# Side-chain replacements in a minibinder against a YugN-like protein

The target is a YugN-like family protein from Paenibacillus.

Target sequence: MIIENTGLNGMTSELAHLDESAERLGFVRWQWEYYRATYDLKLEDRAGKAEYFLRVNTRAVEGKLESPYAVLAIESIYIGRATFPHGMEYESPVPQPILNTATQRLQDLKKLLS

Starting binder sequence: RKLEVFAIIKELRAQSESLSDFLRALFRLLQQEKDEDGREVIKQHLRNYHKLYPKEVEEVKKEFQ

Predicted structure:
Amino acid sequence: MIIENTGLNGMTSELAHLDESAERLGFVRWQWEYYRATYDLKLEDRAGKAEYFLRVNTRAVEGKLESPYAVLAIESIYIGRATFPHGMEYESPVPQPILNTATQRLQDLKKLLS
Amino acid sequence: RKLEVFAIIKELRAQSESLSDFLRALFRLLQQEKDEDGREVIKQHLRNYHKLYPKEVEEVKKEFQ
Repeated sequence: MIIENTGLNGMTSELAHLDESAERLGFVRWQWEYYRATYDLKLEDRAGKAEYFLRVNTRAVEGKLESPYAVLAIESIYIGRATFPHGMEYESPVPQPILNTATQRLQDLKKLLS
Repeated sequence: RKLEVFAIIKELRAQSESLSDFLRALFRLLQQEKDEDGREVIKQHLRNYHKLYPKEVEEVKKEFQ
């Protein structure tokens, strides 16, 4: 599902700052395309024995992802049930405790980037 | 070369039936890749999987020793 109204969409940050902020909160940066990166947080529901990814999609608006001074813009935020090896599906509902955790982590990220 | 390796990894991901199969494909690709920029793309993916799934990465890594 898309997570809207976070205040994060459209924010920019230098790559080094975004990496440090996101890593502090448990996100891992992935790059599947040259100009785009995702910051993924794995969230486990032990009761349901399922994993969910909170995915913050970004793109380079200045520079290249090889440079710590590249500027990334946050484009969209998704959460879904993890599918191996690195996908998400959106047919399964996301449990409310997982959504609550994701929402808190996004607010913490916004605070670090502000 | 980075663009080419990104495309290859995406195709390997689409073809893999399990995490272990995908990891084997990544280690195999790393053995074959000669270009340092291409190798770095593969290594970055493997480092990320090691953070998320350390046991599975270490298990598959033994197959390539």

All structures and binding outcomes described here are computed predictions, not measurements.

## F6Y+A7F+R13P+E56T

Where F6Y+A7F+R13P+E56T is made, the binder's predicted affinity is roughly preserved, and the starting design remains the running best. In the binder's first helix, Y6 keeps phenylalanine's contacts with target Q31, W32 and E33 but loses Y34, while P13 keeps target P85 but loses W32. Positions 7 and 56 make no lasting contact before or after. Binder K51 gains target V28, but a salt bridge and hydrogen bonds disappear elsewhere, so the contacts do not readily explain the tie.

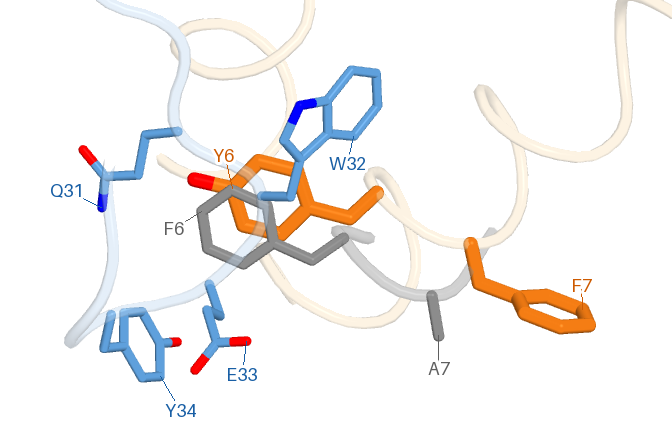
F6Y and A7F near target Q31, W32, E33 and Y34, with old side chains gray, new ones orange and target residues blue. Dashes in these pictures mark polar contacts in a single prediction; the text counts only contacts that most of the models share.

## K2R+F6L

K2R+F6L is expected to raise affinity for the target, and this mutant becomes the running best. R2 retains lysine's contact with target Y34 and its salt bridge to E66. L6 covers the same stretch as phenylalanine, target Q31 to Y34, and binder K10 now also rests against target E33. The smaller leucine may let the helix settle better, although neither replacement is tested alone.

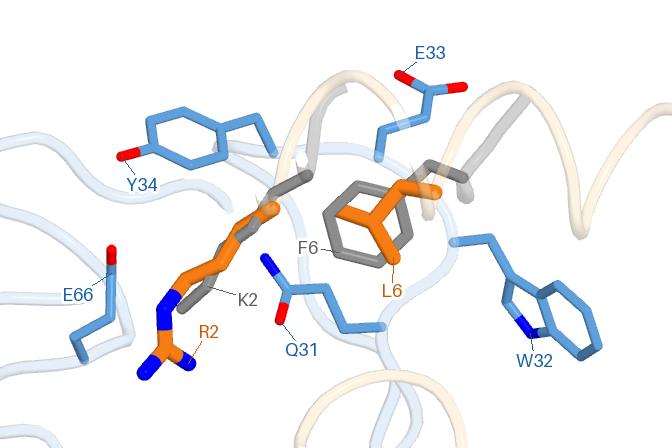
F6L and K2R beside target Q31 to Y34 and E66.

## L19Y+L52E

The binder carrying L19Y+L52E is predicted to underperform the running best and is set aside. In the second helix, Y19 keeps target F84 and adds a hydrogen bond to the P85 backbone. In the third, E52 forms hydrogen bonds to target W30 and H86 that leucine's side chain cannot make. However, binder R2, L6 and I9 lose target Y34, E33 and W32, respectively, and this loosening of the first helix may outweigh the gains.

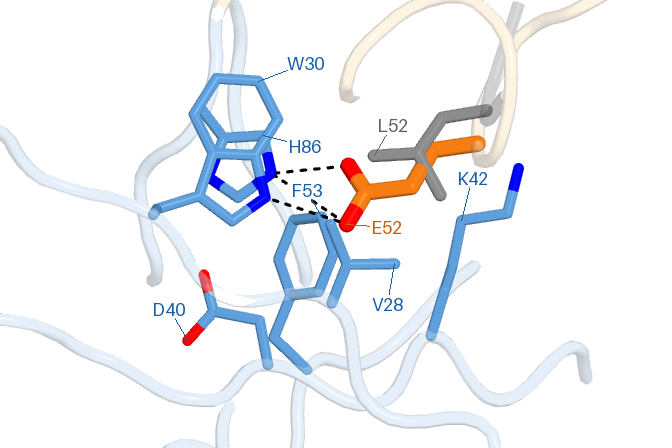
L52E among target V28, W30, D40, K42, F53 and H86.

## L6Q+K10R+E17N+L52Y

The model estimates that L6Q+K10R+E17N+L52Y greatly diminishes binding, so none of these replacements is kept. No reliable bound structure emerges. Glutamine makes position 6 polar where leucine lay along target Q31 to Y34, and tyrosine may crowd leucine's site against target W30, K42 and F53. R10 keeps its positive charge, and binder E17 had no persistent contact to lose. The cause remains unresolved.

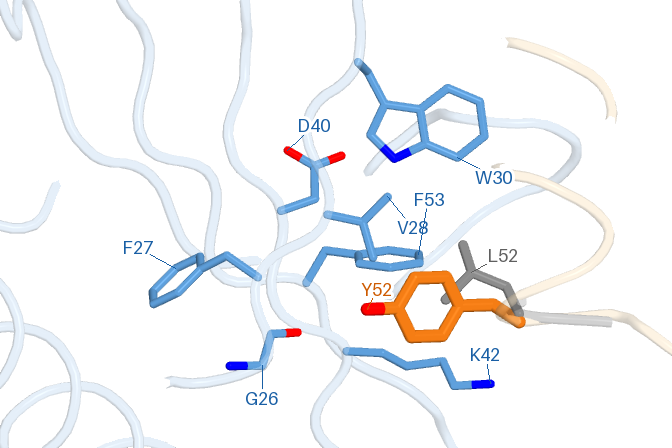
L52Y, laid onto the earlier design's pose, near target V28, W30, K42 and F53.

## H45S+N48Q

The interaction made by the H45S+N48Q mutant is predicted to lose much of its strength, and the running best stands. In the third helix, H45 normally lies against target W30 and W32 and hydrogen-bonds to the Q31 backbone, while N48 touches V28 and W30 and bonds to the R29 backbone. Serine may be too short and glutamine too long for these bonds, but the mutant cannot be placed with confidence.

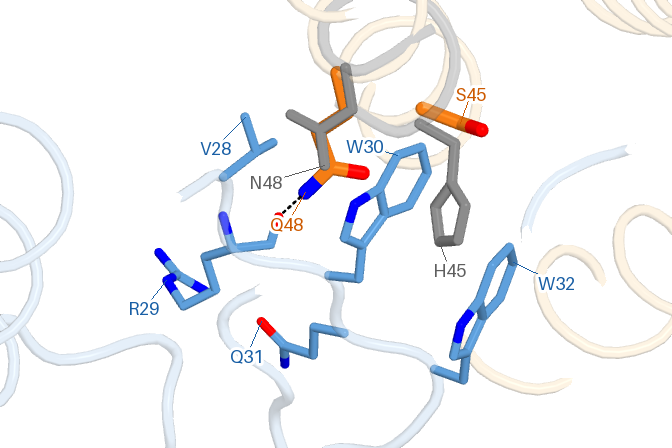
N48Q and H45S along target V28 to W32.

## R2M+R13F+S18I+F22M

Where R2M+R13F+S18I+F22M is made, predicted affinity falls steeply, and the mutant is dropped. Methionine cannot form R2's salt bridge with target E66. Binder R13 and F22 both met target W32 and P85, so moving the aromatic ring from position 22 to 13 may disturb that fit. Binder S18 had no regular target contact. Without a dependable pose, these explanations stay tentative.

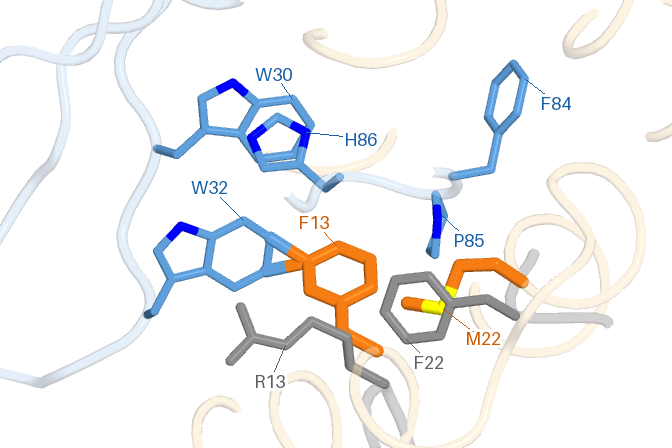
R13F and F22M near target W32, F84 and P85.

## L6F+S18Y

L6F+S18Y is expected to lower affinity and is not carried forward. F6 touches target Q31 to Y34 just as leucine does, but binder K10 no longer rests against target E33, reversing the change seen with K2R+F6L. Loop position 18 forms no stable contact as either residue. This fits a preference for leucine at position 6, though Y18 could also contribute.

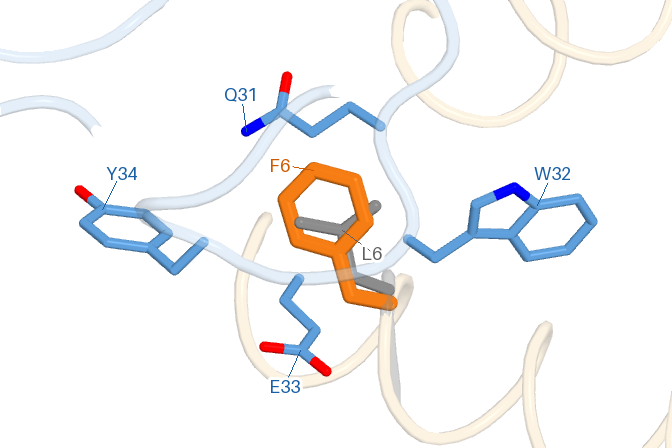
L6F against target Q31 to Y34.

## R2A+L52I

The binder carrying R2A+L52I is predicted to bind less well than the running best, which is retained. A2 loses the salt bridge to target E66 and only grazes Y34. I52 still meets target W30 and K42 but gives up F53 and the backbone hydrogen bond to K42, perhaps because it branches closer to the main chain. Either loss could account for the decline.

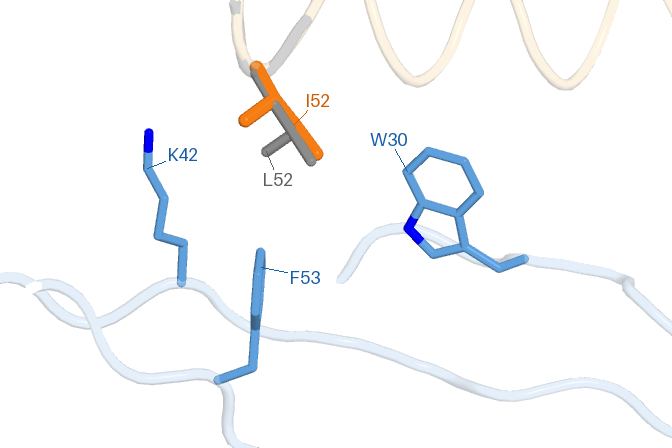
L52I beside target W30, K42 and F53.

## H45I+Y49E

The model estimates that H45I+Y49E diminishes binding, and the pair is discarded. I45 keeps target W32 but loses W30, and its hydrocarbon side chain cannot bond to the Q31 backbone. E49 stays on target W30 and trades tyrosine's hydrogen bond to the P85 backbone for one to H86. Binder R2 and L6 also lose contacts, so the new bond apparently fails to compensate.

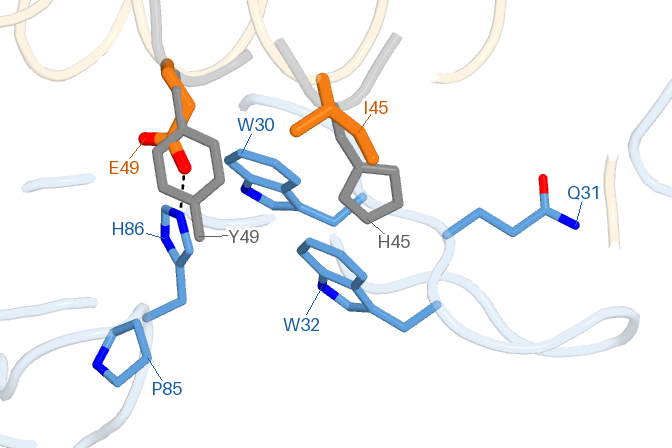
Y49E and H45I near target W30, Q31, W32, P85 and H86.

## L3E+R13L

The interaction made by the L3E+R13L mutant is predicted to keep about the same strength, leaving the running best unchanged. E3 touches target Y34 as leucine did. L13 retains target W32 and P85 and adds H86. Both positions appear tolerant, and arginine's charge, which formed no salt bridge with the target, seems dispensable.

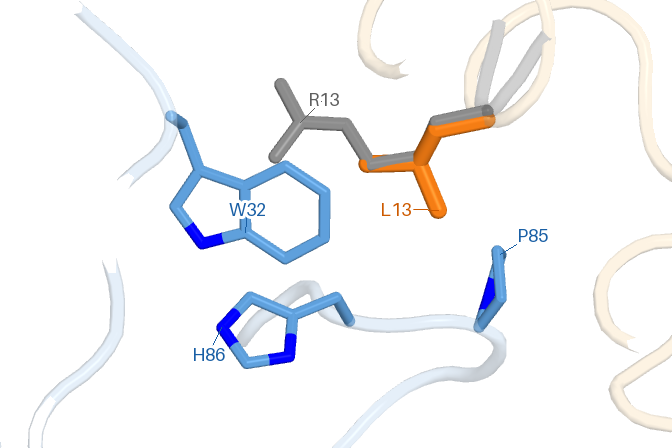
R13L beside target W32, P85 and H86.

## H45W+N48V

Where H45W+N48V is made, predicted affinity drops sharply, and the mutant is rejected. It has no trustworthy pose. Tryptophan is probably too bulky for histidine's place against target W30 and W32, and valine cannot reproduce asparagine's hydrogen bond to the target R29 backbone. As with H45S+N48Q, changing both residues is poorly tolerated.

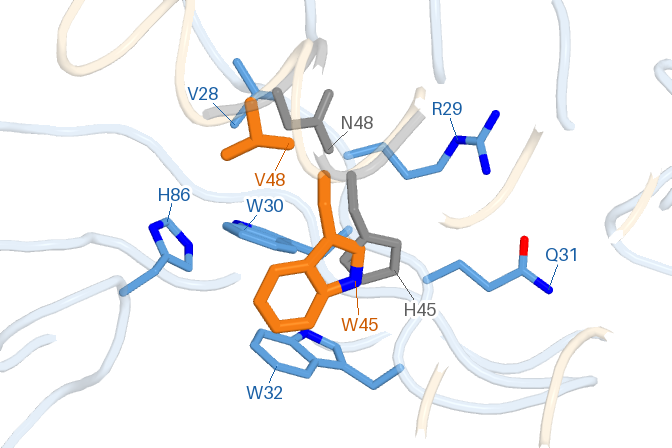
N48V and H45W near target V28 to W32 and H86.

## L3A+K10R+R13A+L52E

L3A+K10R+R13A+L52E is expected to raise affinity substantially, and all four replacements enter the running best. E52 hydrogen-bonds to target W30 and H86 while keeping leucine's F53 contact and backbone bond to K42. R10 exchanges lysine's salt bridge with target E33 for a hydrogen bond to the W32 backbone. A3 still reaches target Y34, whereas A13 only brushes F84 and P85.

Binder S16 and F22 gain target F84, and binder K51 gains target V28. Trimming positions 3 and 13 may allow a closer approach. The contrast with L19Y+L52E suggests that glutamate's value depends on the accompanying replacements.

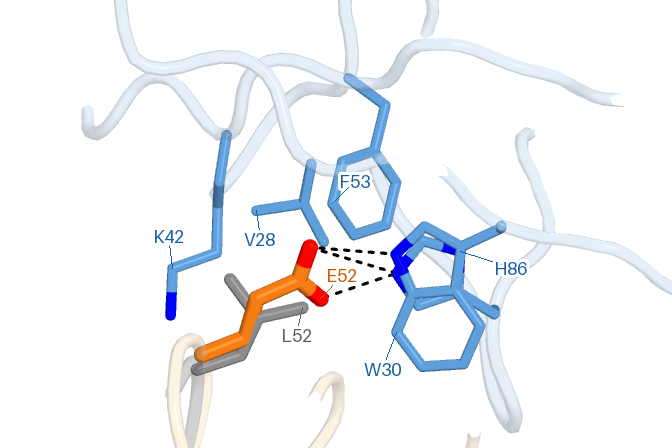
L52E among target V28, W30, K42, F53 and H86.

## Y49M+Y53F

The binder carrying Y49M+Y53F is predicted to fall short of the running best and is not adopted. M49 remains against target W30 but loses the hydrogen bond to the P85 backbone. In the loop after the third helix, binder F53 loses tyrosine's hydrogen bond to target E51 and makes only marginal contact. Both replacements remove a hydroxyl, a plausible source of the loss.

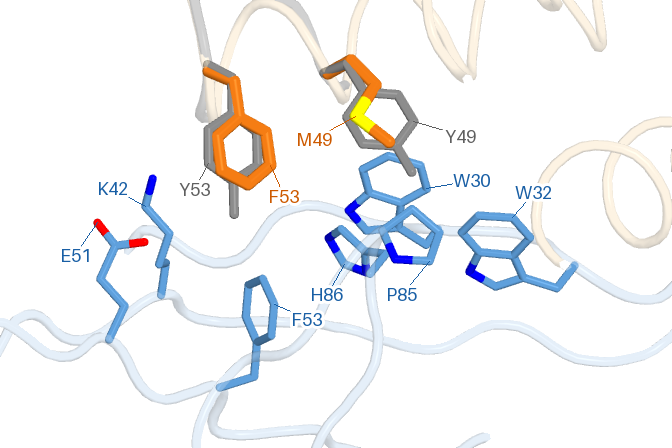
Y49M and Y53F near target W30, K42, E51 and P85.

## R10F+H45Q+K51R+E52D

The model estimates that R10F+H45Q+K51R+E52D strongly diminishes binding, so the running best holds. F10 and Q45 keep their contacts with the target's tryptophans but lose the hydrogen bonds to the W32 and Q31 backbones. R51 touches target V28 as lysine did. D52, one carbon shorter than glutamate, loses its bonds to target W30, H86 and K42. Preserving charge and ring contacts seems insufficient without these hydrogen bonds.

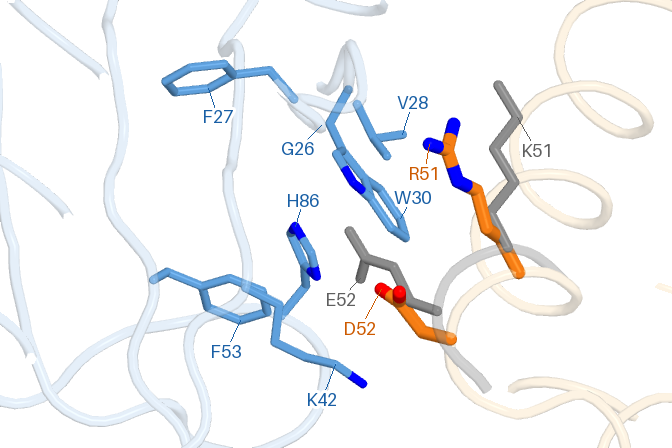
E52D and K51R near target V28, W30, K42, F53 and H86.

## E17L+S18I+F22Y+Y49S

The interaction made by the E17L+S18I+F22Y+Y49S mutant is predicted to weaken greatly, and it is abandoned. No convincing pose is found. Y22 brings a hydroxyl to a largely nonpolar site on target W32, F84 and P85, and S49 removes the ring that lay against target W30. Binder loop positions 17 and 18 previously only skimmed target F84, so their role is unclear.

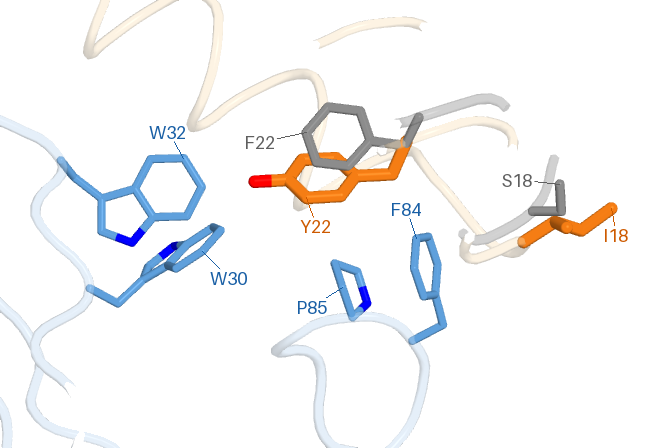
F22Y and S18I near target W30, W32, F84 and P85.

## R2K+R10K

Where R2K+R10K is made, predicted affinity slips, so both arginines stay. K2 keeps target Y34 and the E66 salt bridge. K10 regains the salt bridge to target E33 but loses the hydrogen bond to the W32 backbone, and binder A3 leaves target Y34. That backbone bond may be worth more than the charge pair, though K2 could share the cost.

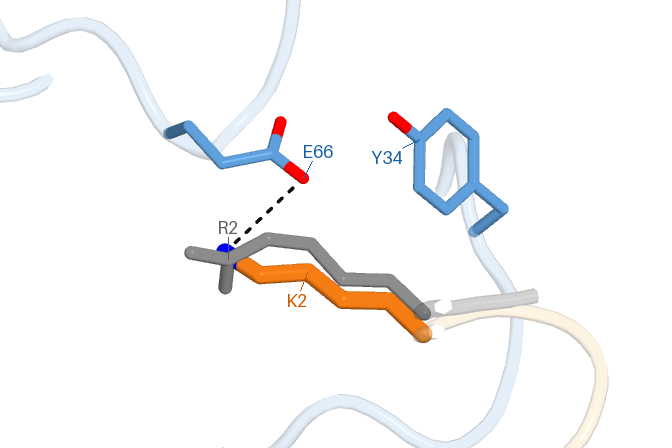
R2K beside target Y34 and E66.

## S18L+N48L

S18L+N48L is expected to lower affinity severely and is not kept. The binder adopts a different pose: L48 sits on target F84 and P85, abandoning asparagine's contacts with V28 and W30 and its bond to the R29 backbone. L18 makes no consistent contact. The shift suggests that N48 helps fix the binder's position along the target strand.

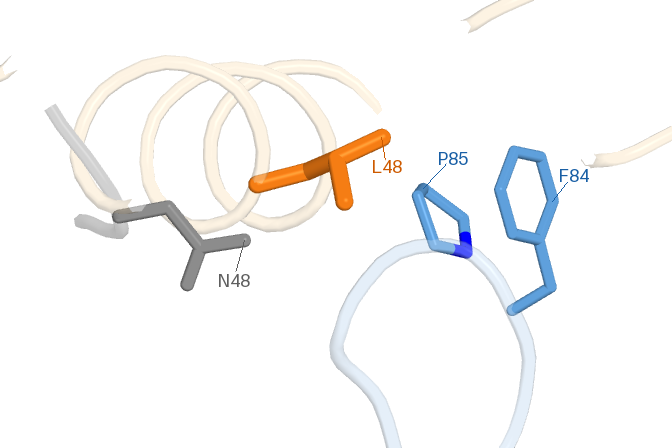
N48L near target F84 and P85, with the old binder laid onto the new pose.

## R2K+E52L

The binder carrying R2K+E52L is predicted to underperform the running best by a wide margin and is passed over. K2 preserves arginine's contacts. L52 fits against target W30, K42 and F53 but loses the hydrogen bonds to W30 and H86, and binder K51 leaves target V28. Because R2K+R10K costs less, the loss of glutamate is the likelier main cause.

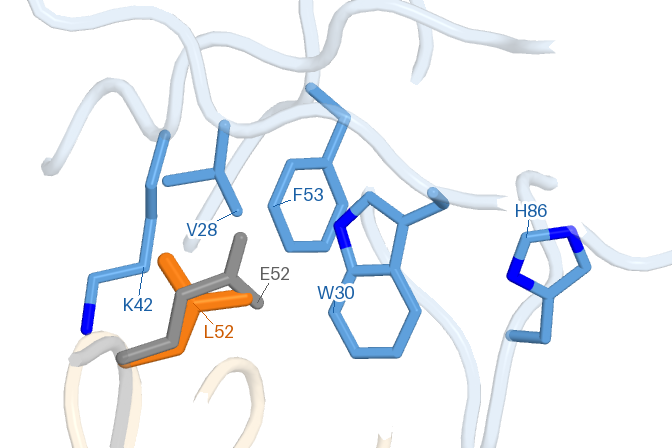
E52L among target V28, W30, K42, F53 and H86.

## L19W+F22L

The model estimates that L19W+F22L boosts binding, making this mutant the running best. W19 extends leucine's contact with target F84 to P85. L22 keeps both of those residues but releases target W32, which binder A13 now touches. The larger and smaller side chains may complement each other on this nonpolar loop. The predicted gain comes even though binder Y49 loses its bond to the target P85 backbone and binder E52 approaches the like-charged target D40.

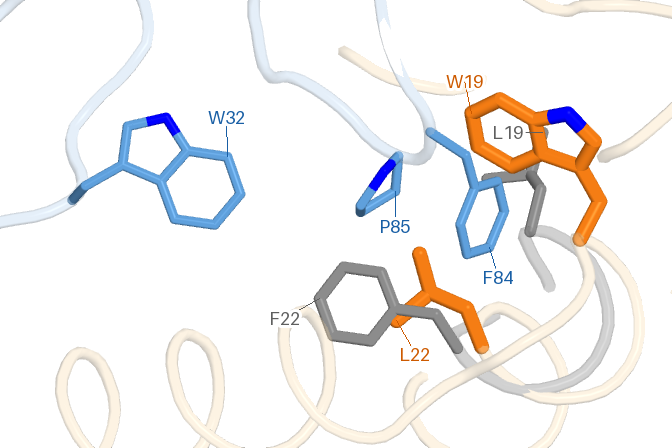
F22L and L19W beside target W32, F84 and P85.

## Final design

The best design overall combines K2R+L3A+F6L+K10R+R13A+L19W+F22L+L52E. It has a confidently modelled interface and is predicted to bind far better than the start.

Final binder sequence: RRAEVLAIIRELAAQSESWSDLLRALFRLLQQEKDEDGREVIKQHLRNYHKEYPKEVEEVKKEFQ

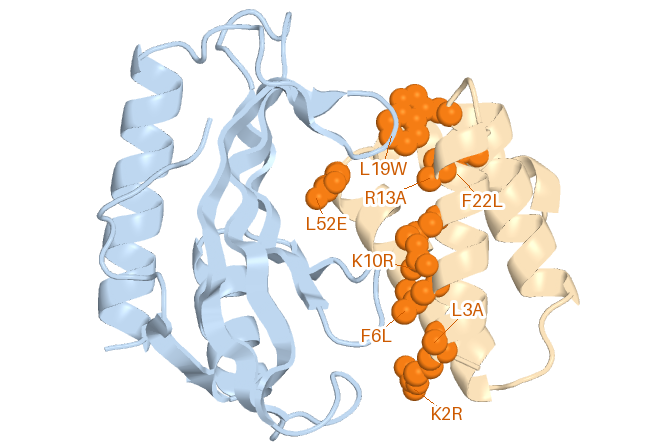
The final complex, with the target pale blue, the binder pale orange and side chains that differ from the start as orange spheres.

## What the target wants from a binder

The predictions favor precisely placed hydrogen bonds around target W30 and W32. Binder H45, N48 and R10 bond to the backbones of target Q31, R29 and W32, and binder E52 has the length to reach target W30 and H86. Every mutant that replaces H45 or N48 fares worse, although each also carries another replacement.

Around this core, the predictions favor arginine at binder position 2 for target Y34 and E66, and leucine at 6 with isoleucine at 9 against target W32. They favor tyrosine at 49 on target W30, and tryptophan at 19 paired with leucine at 22 over target F84 and P85. Binder positions 3 and 13 accept several side chains, with alanine in the best design.

The predictions argue against shortening E52 or making it nonpolar again, removing the charge at position 2, and stripping the hydroxyls from binder Y49 and Y53 together. Large hydrophobic residues at binder position 18 appear only in losing mutants, though never alone. New hydrogen bonds do not guarantee a predicted gain, particularly when the first helix loses contact with target Q31 to Y34.